# Reading antibody substitutions against a YlxR domain-containing protein

The target, a YlxR domain-containing protein from Bacilli: MKKRKIPMRKSVVSGEMKPKKELVRITRSKEGEVALDPTGKLPGRGAYVDLDPAEVQKAWDKKILDRVLETKLSDEFYQELLDYVTHQKARKELFGDGK

The starting antibody Fv, numbered sequentially along each chain: VH: QVQLVQSGSELKKPGASVRISCKASGYPFINYAINWVRQAPGQGLEWMGWINTGTGEPTYAQAFTGRFVFSLDTSVNTAYLQINSLEAGDTAVYYCARSFMNFPLMLYYWGQGTLVTVSS VL: QSALTQPPSASGSPGQSVTISCTGTSSDIGAYNFVSWYQQHPGSAPKLIIYEVSKRKSGVPDRFSGSKSGNTASLTVSGLQAEDEADYYCSSITTSAKLVFGGGTKLTVL

Co-folded model of the target and the binder:
Amino acid sequence: MKKRKIPMRKSVVSGEMKPKKELVRITRSKEGEVALDPTGKLPGRGAYVDLDPAEVQKAWDKKILDRVLETKLSDEFYQELLDYVTHQKARKELFGDGK
Amino acid sequence: QVQLVQSGSELKKPGASVRISCKASGYPFINYAINWVRQAPGQGLEWMGWINTGTGEPTYAQAFTGRFVFSLDTSVNTAYLQINSLEAGDTAVYYCARSFMNFPLMLYYWGQGTLVTVSS
Amino acid sequence: QSALTQPPSASGSPGQSVTISCTGTSSDIGAYNFVSWYQQHPGSAPKLIIYEVSKRKSGVPDRFSGSKSGNTASLTVSGLQAEDEADYYCSSITTSAKLVFGGGTKLTVL
């Protein structure tokens, strides 16, 4: 019986390979703009982070995304990312996937 | 910077229709939801629902299932609220507001509002 | 009627503190830590000031604070200033994943 291939990506914070649905993509465009990319549809250089507020806080404290994306990310962006993963974790825990 | 710019005020007669626009800029439009909020004169805020800008699928609060239609034109980063068969009770300011996709928890950014007046 | 109950008005003198309550149910405020507060000056759109019960939005003075206990959330504005005179709305999410607002509180600075 053939196993299904599950899309996996490496978290730039934990270093772990995880299912893509357990991560969120952050992109830097060709013009240098950084954006939260939950759908994964934006063009540009991407990095994946765990849907976990503790991991996002670690990324913020250590400026991990600045290094990975080779640009300075504002505190406002890191706060938005933290808020996003907090909401998505809460949604998954309270309502389940796909709602 | 994130901006939501709404169309101008409207004066309409009962039975007419109106379409309000909300043009977004400063962020990837298809990655955030647009919510609609009504405020009748001298009254509080009412959440009308939201639209998934990635799929175009609207969700309406129960009081707003019927004459109210949310839609998009993603080529110009614009959300629309259409109100059909206008009634005097539809006189209000209508706001668009951005939230994260699929979960209208926090309305971080708001449009300036659009006043719709129905026959006074 | 709004889903969340706020007093229709509150007042205080400059420099004092005022607390505005927001009472819901076990199916909204009591169920989750997703209470937000919005400030609205006359003629302007609302703006988010507090989210997740007690987090201040960037640029909001630390004299604004939020808390909750059971089914009641509270916004406290300390060191009142004239510019704090506005309408304040709480919001929460329901177990049906819908947004609900309080009825609003007009804060007057005497």

Nothing here is measured in a lab: the structures and the verdict on each change are computed predictions.

## 1. Heavy Asn102→Gly

Is heavy Asn102→Gly likely to hurt the interaction with the target? No, it is predicted to help, and this variant becomes the incumbent.

In CDR-H3, the asparagine only grazes target Arg91 and Lys99, and the glycine only grazes Arg91 and Phe95. The pose shifts, however. Heavy Met101 gains a backbone hydrogen bond to target His87 and heavy Leu105 settles against Thr86 and Ala90, while heavy Asn31 loses hydrogen bonds. Glycine's flexibility may let the loop sit better.

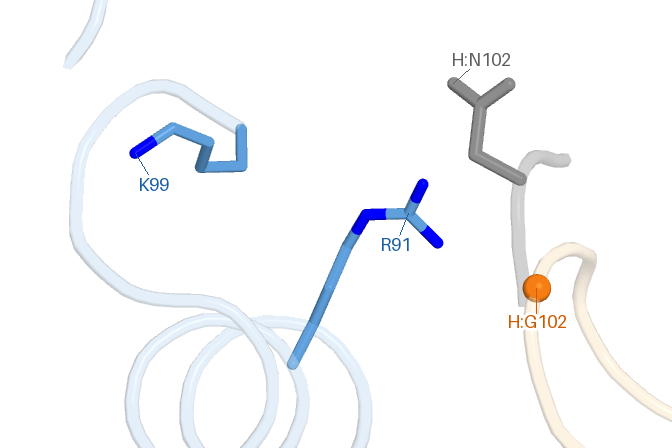
Heavy Asn102→Gly near target Arg91 and Lys99, with the old side chain gray, the new one orange and target residues blue. Throughout, dashed lines are the polar contacts of just the one model drawn; the text goes by what most predictions agree on, which may be fewer bonds.

## 2. Heavy Phe100→Asn

What does heavy Phe100→Asn do to the bound state? It is predicted to destabilise it severely.

This CDR-H3 ring lies against target Glu80, Asp83, Tyr84 and His87, along a helix. With asparagine, no reliable pose emerges. A small polar side chain probably cannot cover that surface.

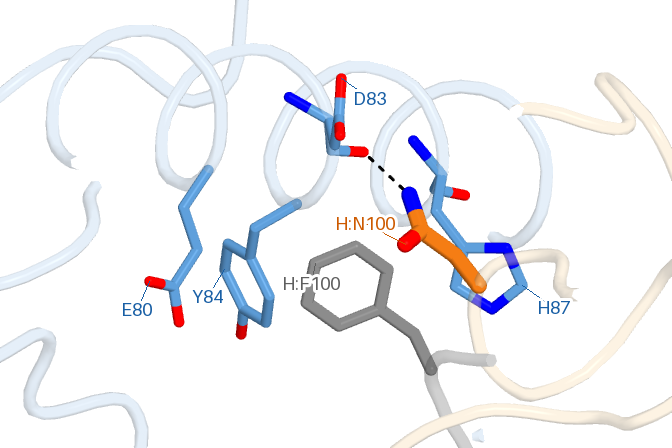
Heavy Phe100→Asn with target Glu80, Asp83, Tyr84 and His87.

## 3. Light Glu52→Arg

Does light Glu52→Arg enhance affinity, reduce it or leave it alone? It reduces predicted affinity.

The CDR-L2 glutamate rests on target Thr86. Arginine keeps that contact and adds a salt bridge to Asp83, but the pose moves and heavy Met101 loses its hydrogen bond to target His87. An attractive charge pair apparently need not repay the rearrangement that comes with it.

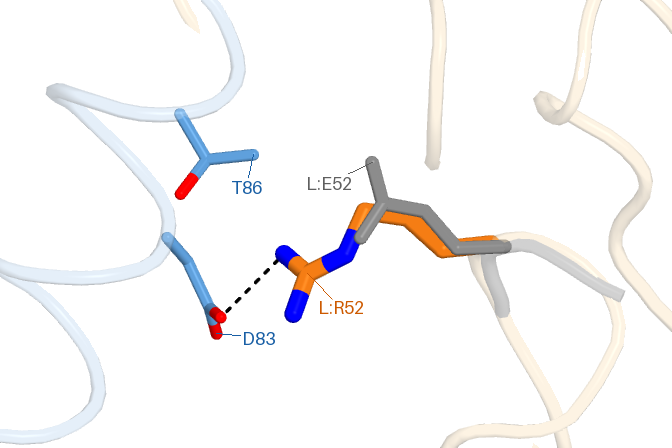
Light Glu52→Arg with target Asp83 and Thr86, the old binder laid onto the new pose.

## 4. Heavy Phe100→Leu, light Thr94→Ser and Ala97→Leu

Are heavy Phe100→Leu, light Thr94→Ser and light Ala97→Leu together an upgrade on the incumbent? No, they are a steep predicted downgrade.

The heavy-chain ring is removed again. In CDR-L3, Thr94 had brushed target Leu94, and Ala97 had nestled against target Leu94 and Phe95. The variant has no dependable pose. Losing the ring is a plausible cause, but the substitutions cannot be separated.

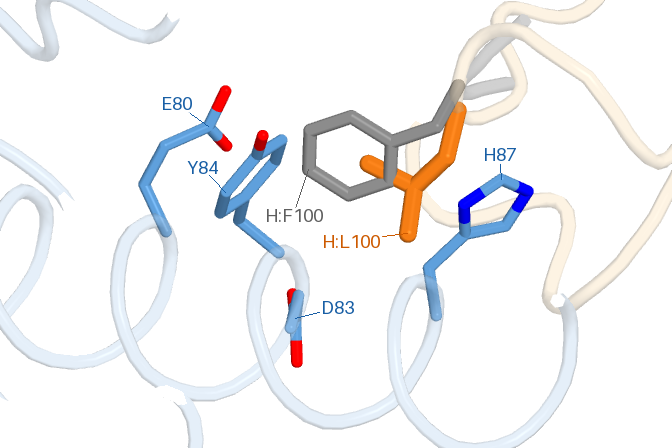
Heavy Phe100→Leu with target Glu80, Asp83, Tyr84 and His87, the variant laid onto the earlier pose.

## 5. Light Thr95→Phe

Would you expect light Thr95→Phe to harm the interaction? Yes, it is predicted to.

Both residues merely skim target Leu94 from CDR-L3, so the larger hydrophobic side chain buys no real packing. The contacts do not explain the decline.

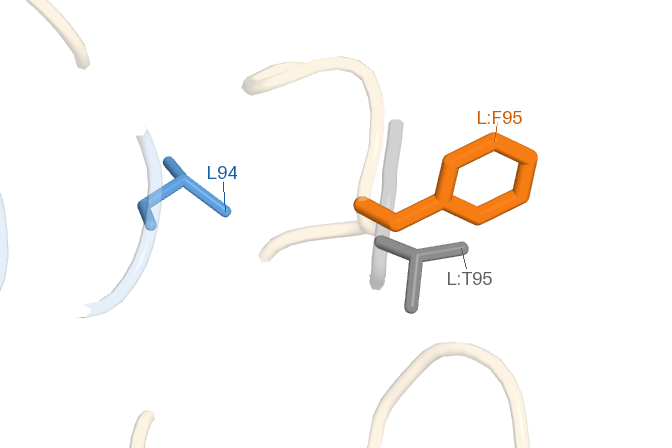
Light Thr95→Phe beside target Leu94.

## 6. Heavy Gly54→Asp, Ser99→Gly and Met106→Glu

How do heavy Gly54→Asp, Ser99→Gly and Met106→Glu affect the bound state? They are predicted to stabilise it, and all three pass into the new incumbent.

In CDR-H2, Gly54 had no lasting contact, whereas aspartate meets target Thr39 and forms a salt bridge with Lys41. In CDR-H3, position 99 stays clear of the target, and Glu106 gives up methionine's packing on target Asp83 and Thr86.

The pose shifts, bringing heavy Pro28, Ile30 and Asn31 into new contacts with target Leu42, Lys41 and Asp37, respectively. A firmer hold on this target loop may explain the gain, though no single substitution can claim it.

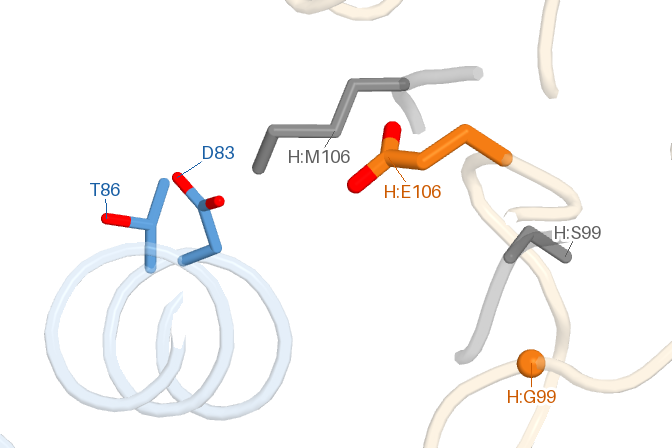
Heavy Met106→Glu and Ser99→Gly with target Asp83 and Thr86.

## 7. Light Tyr51→Ile

How would you classify light Tyr51→Ile? As affinity-reducing, by prediction.

This framework tyrosine lies against target Asp83 and hydrogen-bonds to it. Isoleucine has neither ring nor hydroxyl and hardly reaches the aspartate. That loss seems to outweigh heavy Phe103's new packing on target His87 and Arg91.

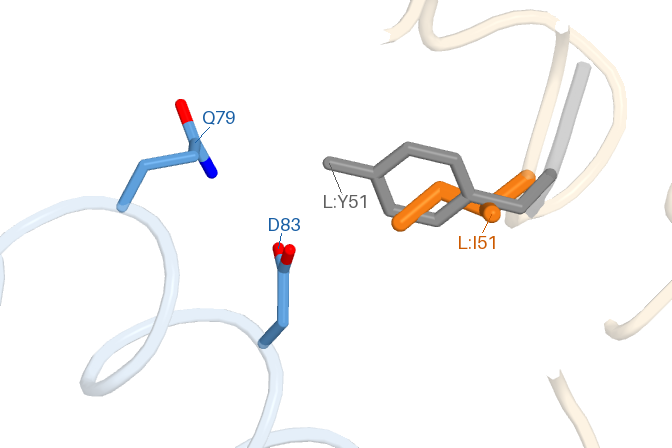
Light Tyr51→Ile with target Gln79 and Asp83.

## 8. Heavy Ile30→Phe and Tyr32→Arg, light Thr95→Tyr

Do heavy Ile30→Phe, heavy Tyr32→Arg and light Thr95→Tyr improve on the incumbent? No, predicted binding is far worse.

In CDR-H1, Ile30 had leaned on target Lys41 and Tyr32 had hydrogen-bonded to Glu80. Light Thr95 had only skimmed target Leu94. Arginine might seem a natural partner for Glu80, but no trustworthy pose results, and the blame cannot be divided.

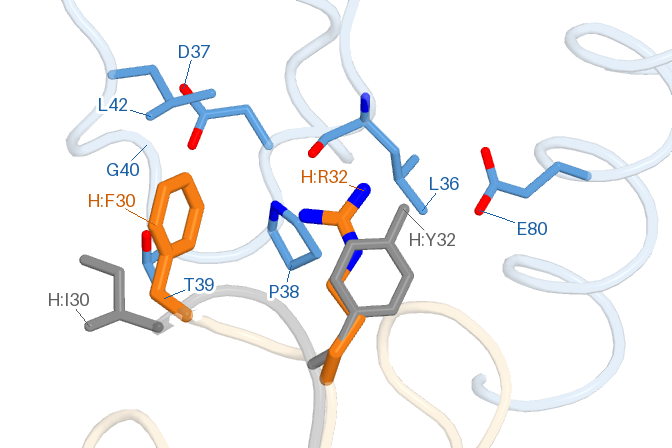
Heavy Ile30→Phe and Tyr32→Arg with target Leu36 to Gly40, Leu42 and Glu80, the variant laid onto the earlier pose.

## 9. Heavy Pro28→Tyr and Phe100→His, light Ala97→Val

Are heavy Pro28→Tyr, heavy Phe100→His and light Ala97→Val likely to hurt? Yes, badly, according to the prediction.

Heavy Pro28 had rested on target Leu42, light Ala97 on target Phe95, and heavy Phe100 on Leu36 as well as the helix. No convincing pose remains. Histidine's smaller, more polar ring may be a poor stand-in, although the accompanying substitutions could also be responsible.

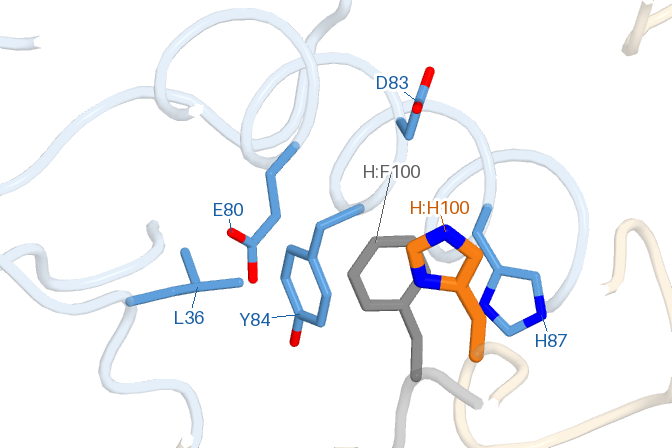
Heavy Phe100→His with target Leu36, Glu80, Asp83, Tyr84 and His87.

## 10. Light Glu52→Thr

What happens to the bound state with light Glu52→Thr? It is predicted to be less stable.

In the incumbent, the glutamate sits close to the like-charged target Asp83. Threonine removes that apparent repulsion but makes no lasting contact, and light Phe34 loses its packing on target Thr86. Since arginine also fares worse, glutamate may help position its neighbours, though the contacts leave this unsettled.

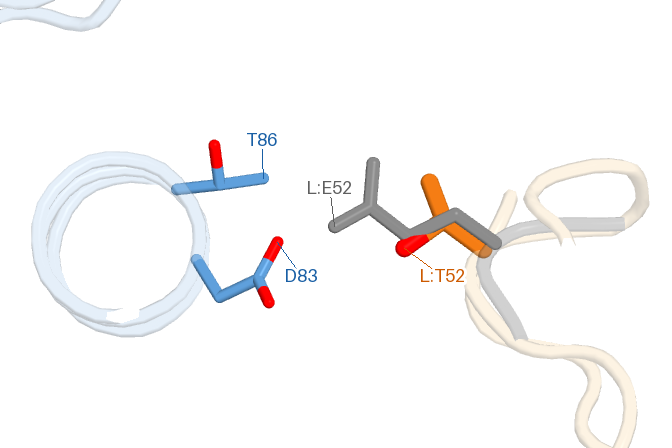
Light Glu52→Thr with target Asp83 and Thr86.

## 11. Light Tyr51→Phe, Glu52→Val and Lys55→Asn

Do light Tyr51→Phe, Glu52→Val and Lys55→Asn raise or lower affinity? Together they lower predicted affinity sharply.

Phe51 still lies against target Asp83 but cannot hydrogen-bond to it. Val52 removes the nearby negative charge and just brushes Thr86. Asn55, in CDR-L2, loses lysine's salt bridge to Asp83. Stripping this aspartate of its polar partners is a likely cost, though CDR-H1 also loses contacts.

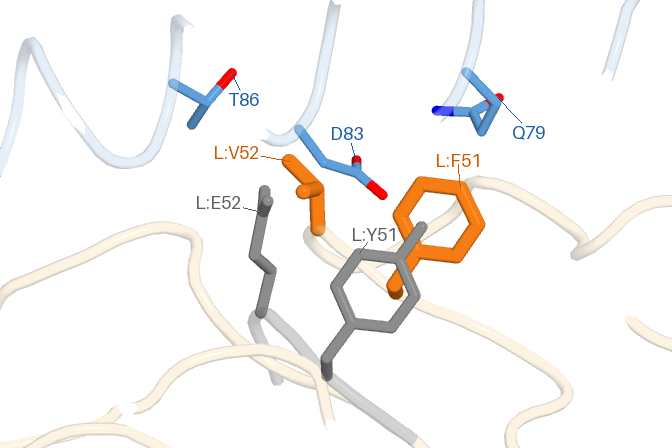
Light Tyr51→Phe and Glu52→Val with target Gln79, Asp83 and Thr86.

## 12. Heavy Pro28→Leu, Ile30→Leu and Asn31→Gly

Are heavy Pro28→Leu, Ile30→Leu and Asn31→Gly a step up from the incumbent? No, they are a long predicted step down.

Pro28 and Ile30 had touched target Leu42 and Lys41. Asn31 had fitted against Asp37, Pro38 and Thr39, hydrogen-bonding to Asp37 and Thr39. None of the replacements holds a contact, and heavy Asp54 loses its salt bridge too. The antibody appears to let go of the target loop.

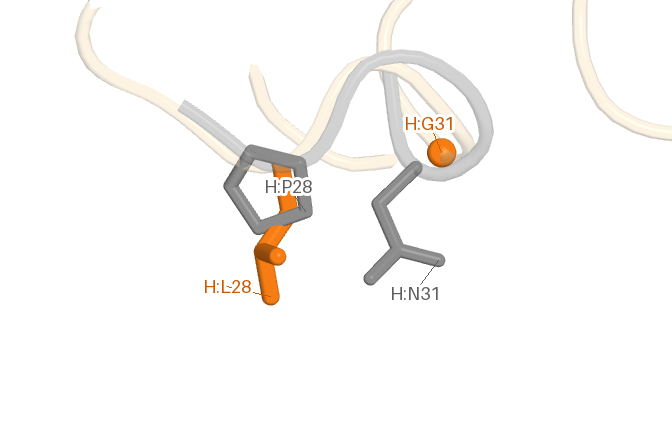
Heavy Asn31→Gly and Pro28→Leu, the old binder laid onto the new pose, with no target residue close enough to draw.

## 13. Light Ile93→Thr

Should we expect light Ile93→Thr to hurt the interaction? Yes, the predicted loss is large.

This CDR-L3 isoleucine makes a hydrophobic contact with target Leu94, which the smaller, more polar threonine fails to keep. Heavy Phe100 also loses touch with target Leu36, so the isoleucine may help steady the wider interface.

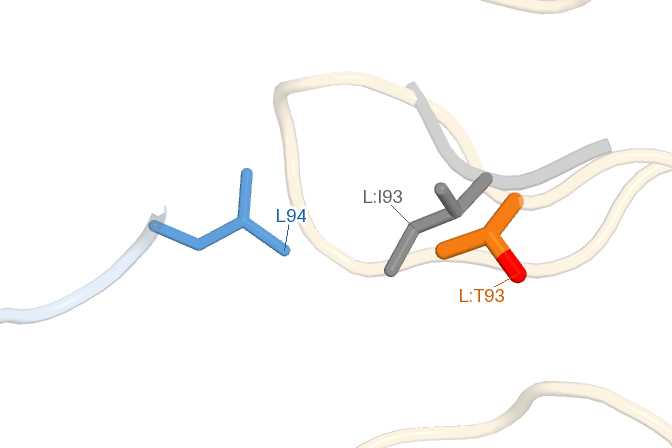
Light Ile93→Thr beside target Leu94.

## 14. Heavy Met101→Leu

How would you describe the effect of heavy Met101→Leu on the bound state? It is stabilising in the prediction, and the variant becomes the incumbent.

In CDR-H3, methionine grazes target His87, Gln88 and Arg91, while leucine grazes Pro38, Thr39, Tyr84 and Gln88. Heavy Phe103 loses a backbone hydrogen bond to target His87. A less flexible, branched side chain may fit better between the target's loop and helix, but these faint contacts do not establish why.

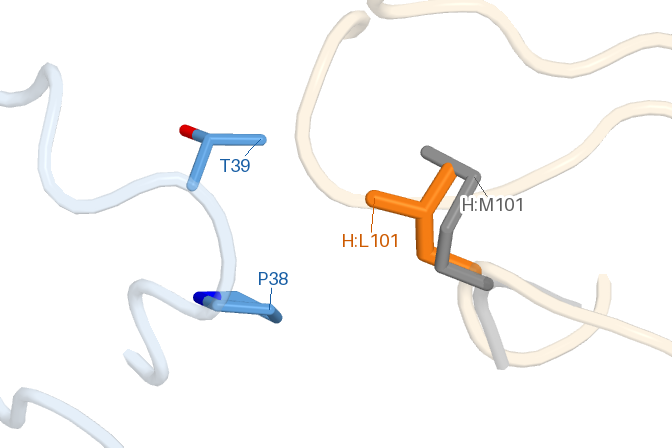
Heavy Met101→Leu with target Pro38 and Thr39.

## 15. Heavy Asn31→Ile, Tyr32→Met and Gly102→Ala

Where do heavy Asn31→Ile, Tyr32→Met and Gly102→Ala fall: enhancing, reducing or neutral? They strongly reduce predicted affinity.

Ile31 trades asparagine's hydrogen bonds for glancing contacts around the target loop, and Met32 loses the bond to target Glu80. Ala102, like glycine, makes only faint contact. The pose shifts, and heavy Arg98 loses its salt bridge to Glu80. The missing polar contacts are a reasonable explanation, though no substitution is isolated.

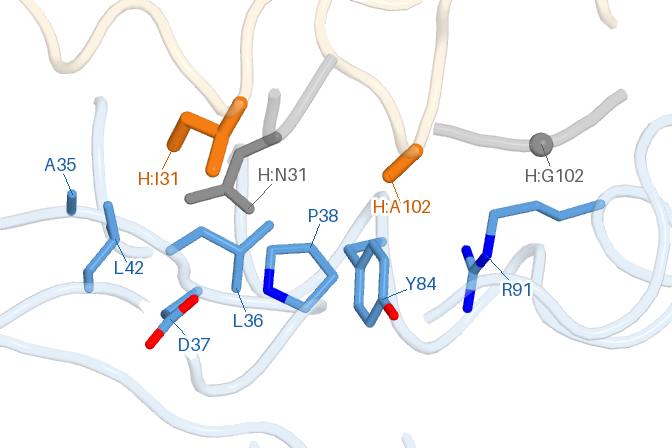
Heavy Asn31→Ile and Gly102→Ala with target Ala35 to Pro38, Leu42, Tyr84 and Arg91.

## 16. Heavy Asn31→Phe

Is heavy Asn31→Phe an upgrade for binding? No, it is a major predicted downgrade.

Here the position changes alone, and no credible pose is found. Phenylalanine cannot reproduce the side-chain hydrogen bonds to target Asp37 and Thr39. Glycine and isoleucine lack that ability too, which suggests that polar chemistry matters here beyond size alone.

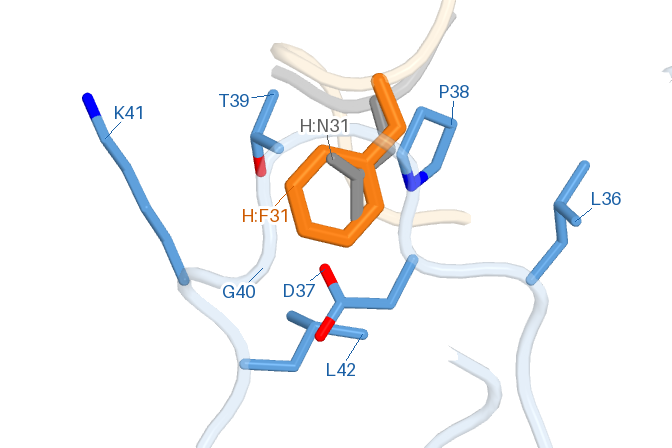
Heavy Asn31→Phe with target Leu36 to Leu42, the variant laid onto the earlier pose.

## 17. Heavy Phe100→Met

Is heavy Phe100→Met likely to weaken the interaction? Yes, it is predicted to weaken it greatly.

Methionine keeps the packing on target Asp83, Tyr84 and His87 but loses Leu36 and Glu80, and heavy Arg98's salt bridge to Glu80 goes too. Hydrophobicity alone seems insufficient. All the replacements tried here are consistent with a need for phenylalanine's broad, nonpolar ring.

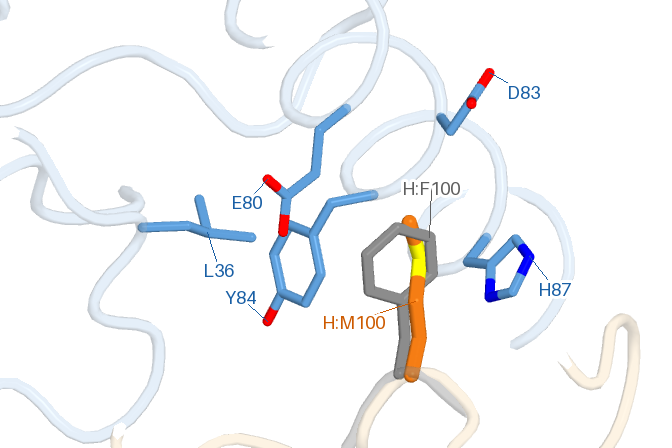
Heavy Phe100→Met with target Leu36, Glu80, Asp83, Tyr84 and His87.

## What the target wants

Variant 14 is the best overall, with a confidently modelled interface and far better predicted binding than the start. It carries heavy Gly54→Asp, Ser99→Gly, Met101→Leu, Asn102→Gly and Met106→Glu, with the light chain unchanged.

Its sequence: VH: QVQLVQSGSELKKPGASVRISCKASGYPFINYAINWVRQAPGQGLEWMGWINTDTGEPTYAQAFTGRFVFSLDTSVNTAYLQINSLEAGDTAVYYCARGFLGFPLELYYWGQGTLVTVSS VL: QSALTQPPSASGSPGQSVTISCTGTSSDIGAYNFVSWYQQHPGSAPKLIIYEVSKRKSGVPDRFSGSKSGNTASLTVSGLQAEDEADYYCSSITTSAKLVFGGGTKLTVL

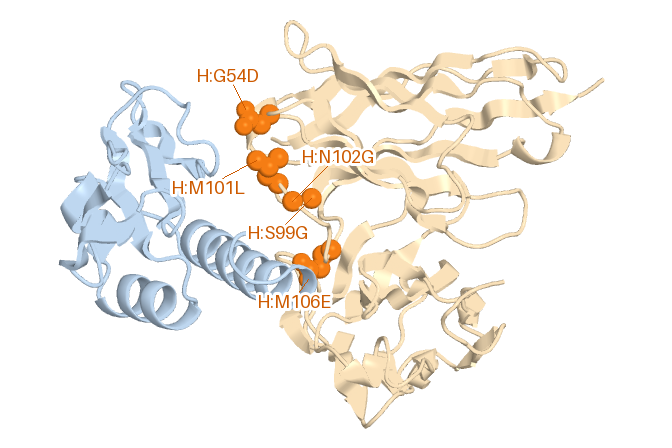
The whole final complex, with the target pale blue, the binder pale orange and side chains that differ from the start as orange spheres.

The predictions favor a binder that holds both the target's Asp37–Leu42 loop and its helical surface from Glu80 to Phe95. At the loop, they favor a compact hydrogen-bonding residue at heavy Asn31, flanked by nonpolar Pro28 and Ile30. Heavy Asp54 complements target Lys41, though its benefit is seen only in combination.

Along the helical surface, they favor the aromatic heavy Phe100, with polar partners for the acidic residues: heavy Tyr32 and Arg98 for target Glu80, and light Tyr51 and Lys55 for target Asp83. Target Leu94 and Phe95 suit hydrophobic partners, notably light Ile93. Within CDR-H3, Leu101 and Gly102 are preferred despite little direct contact.

The predictions argue against replacing heavy Phe100 or Asn31, making light Ile93 smaller and polar, or putting a ring at light position 95. They also favor keeping light Glu52, since neither reversing nor removing its apparently awkward charge improves the modelled complex.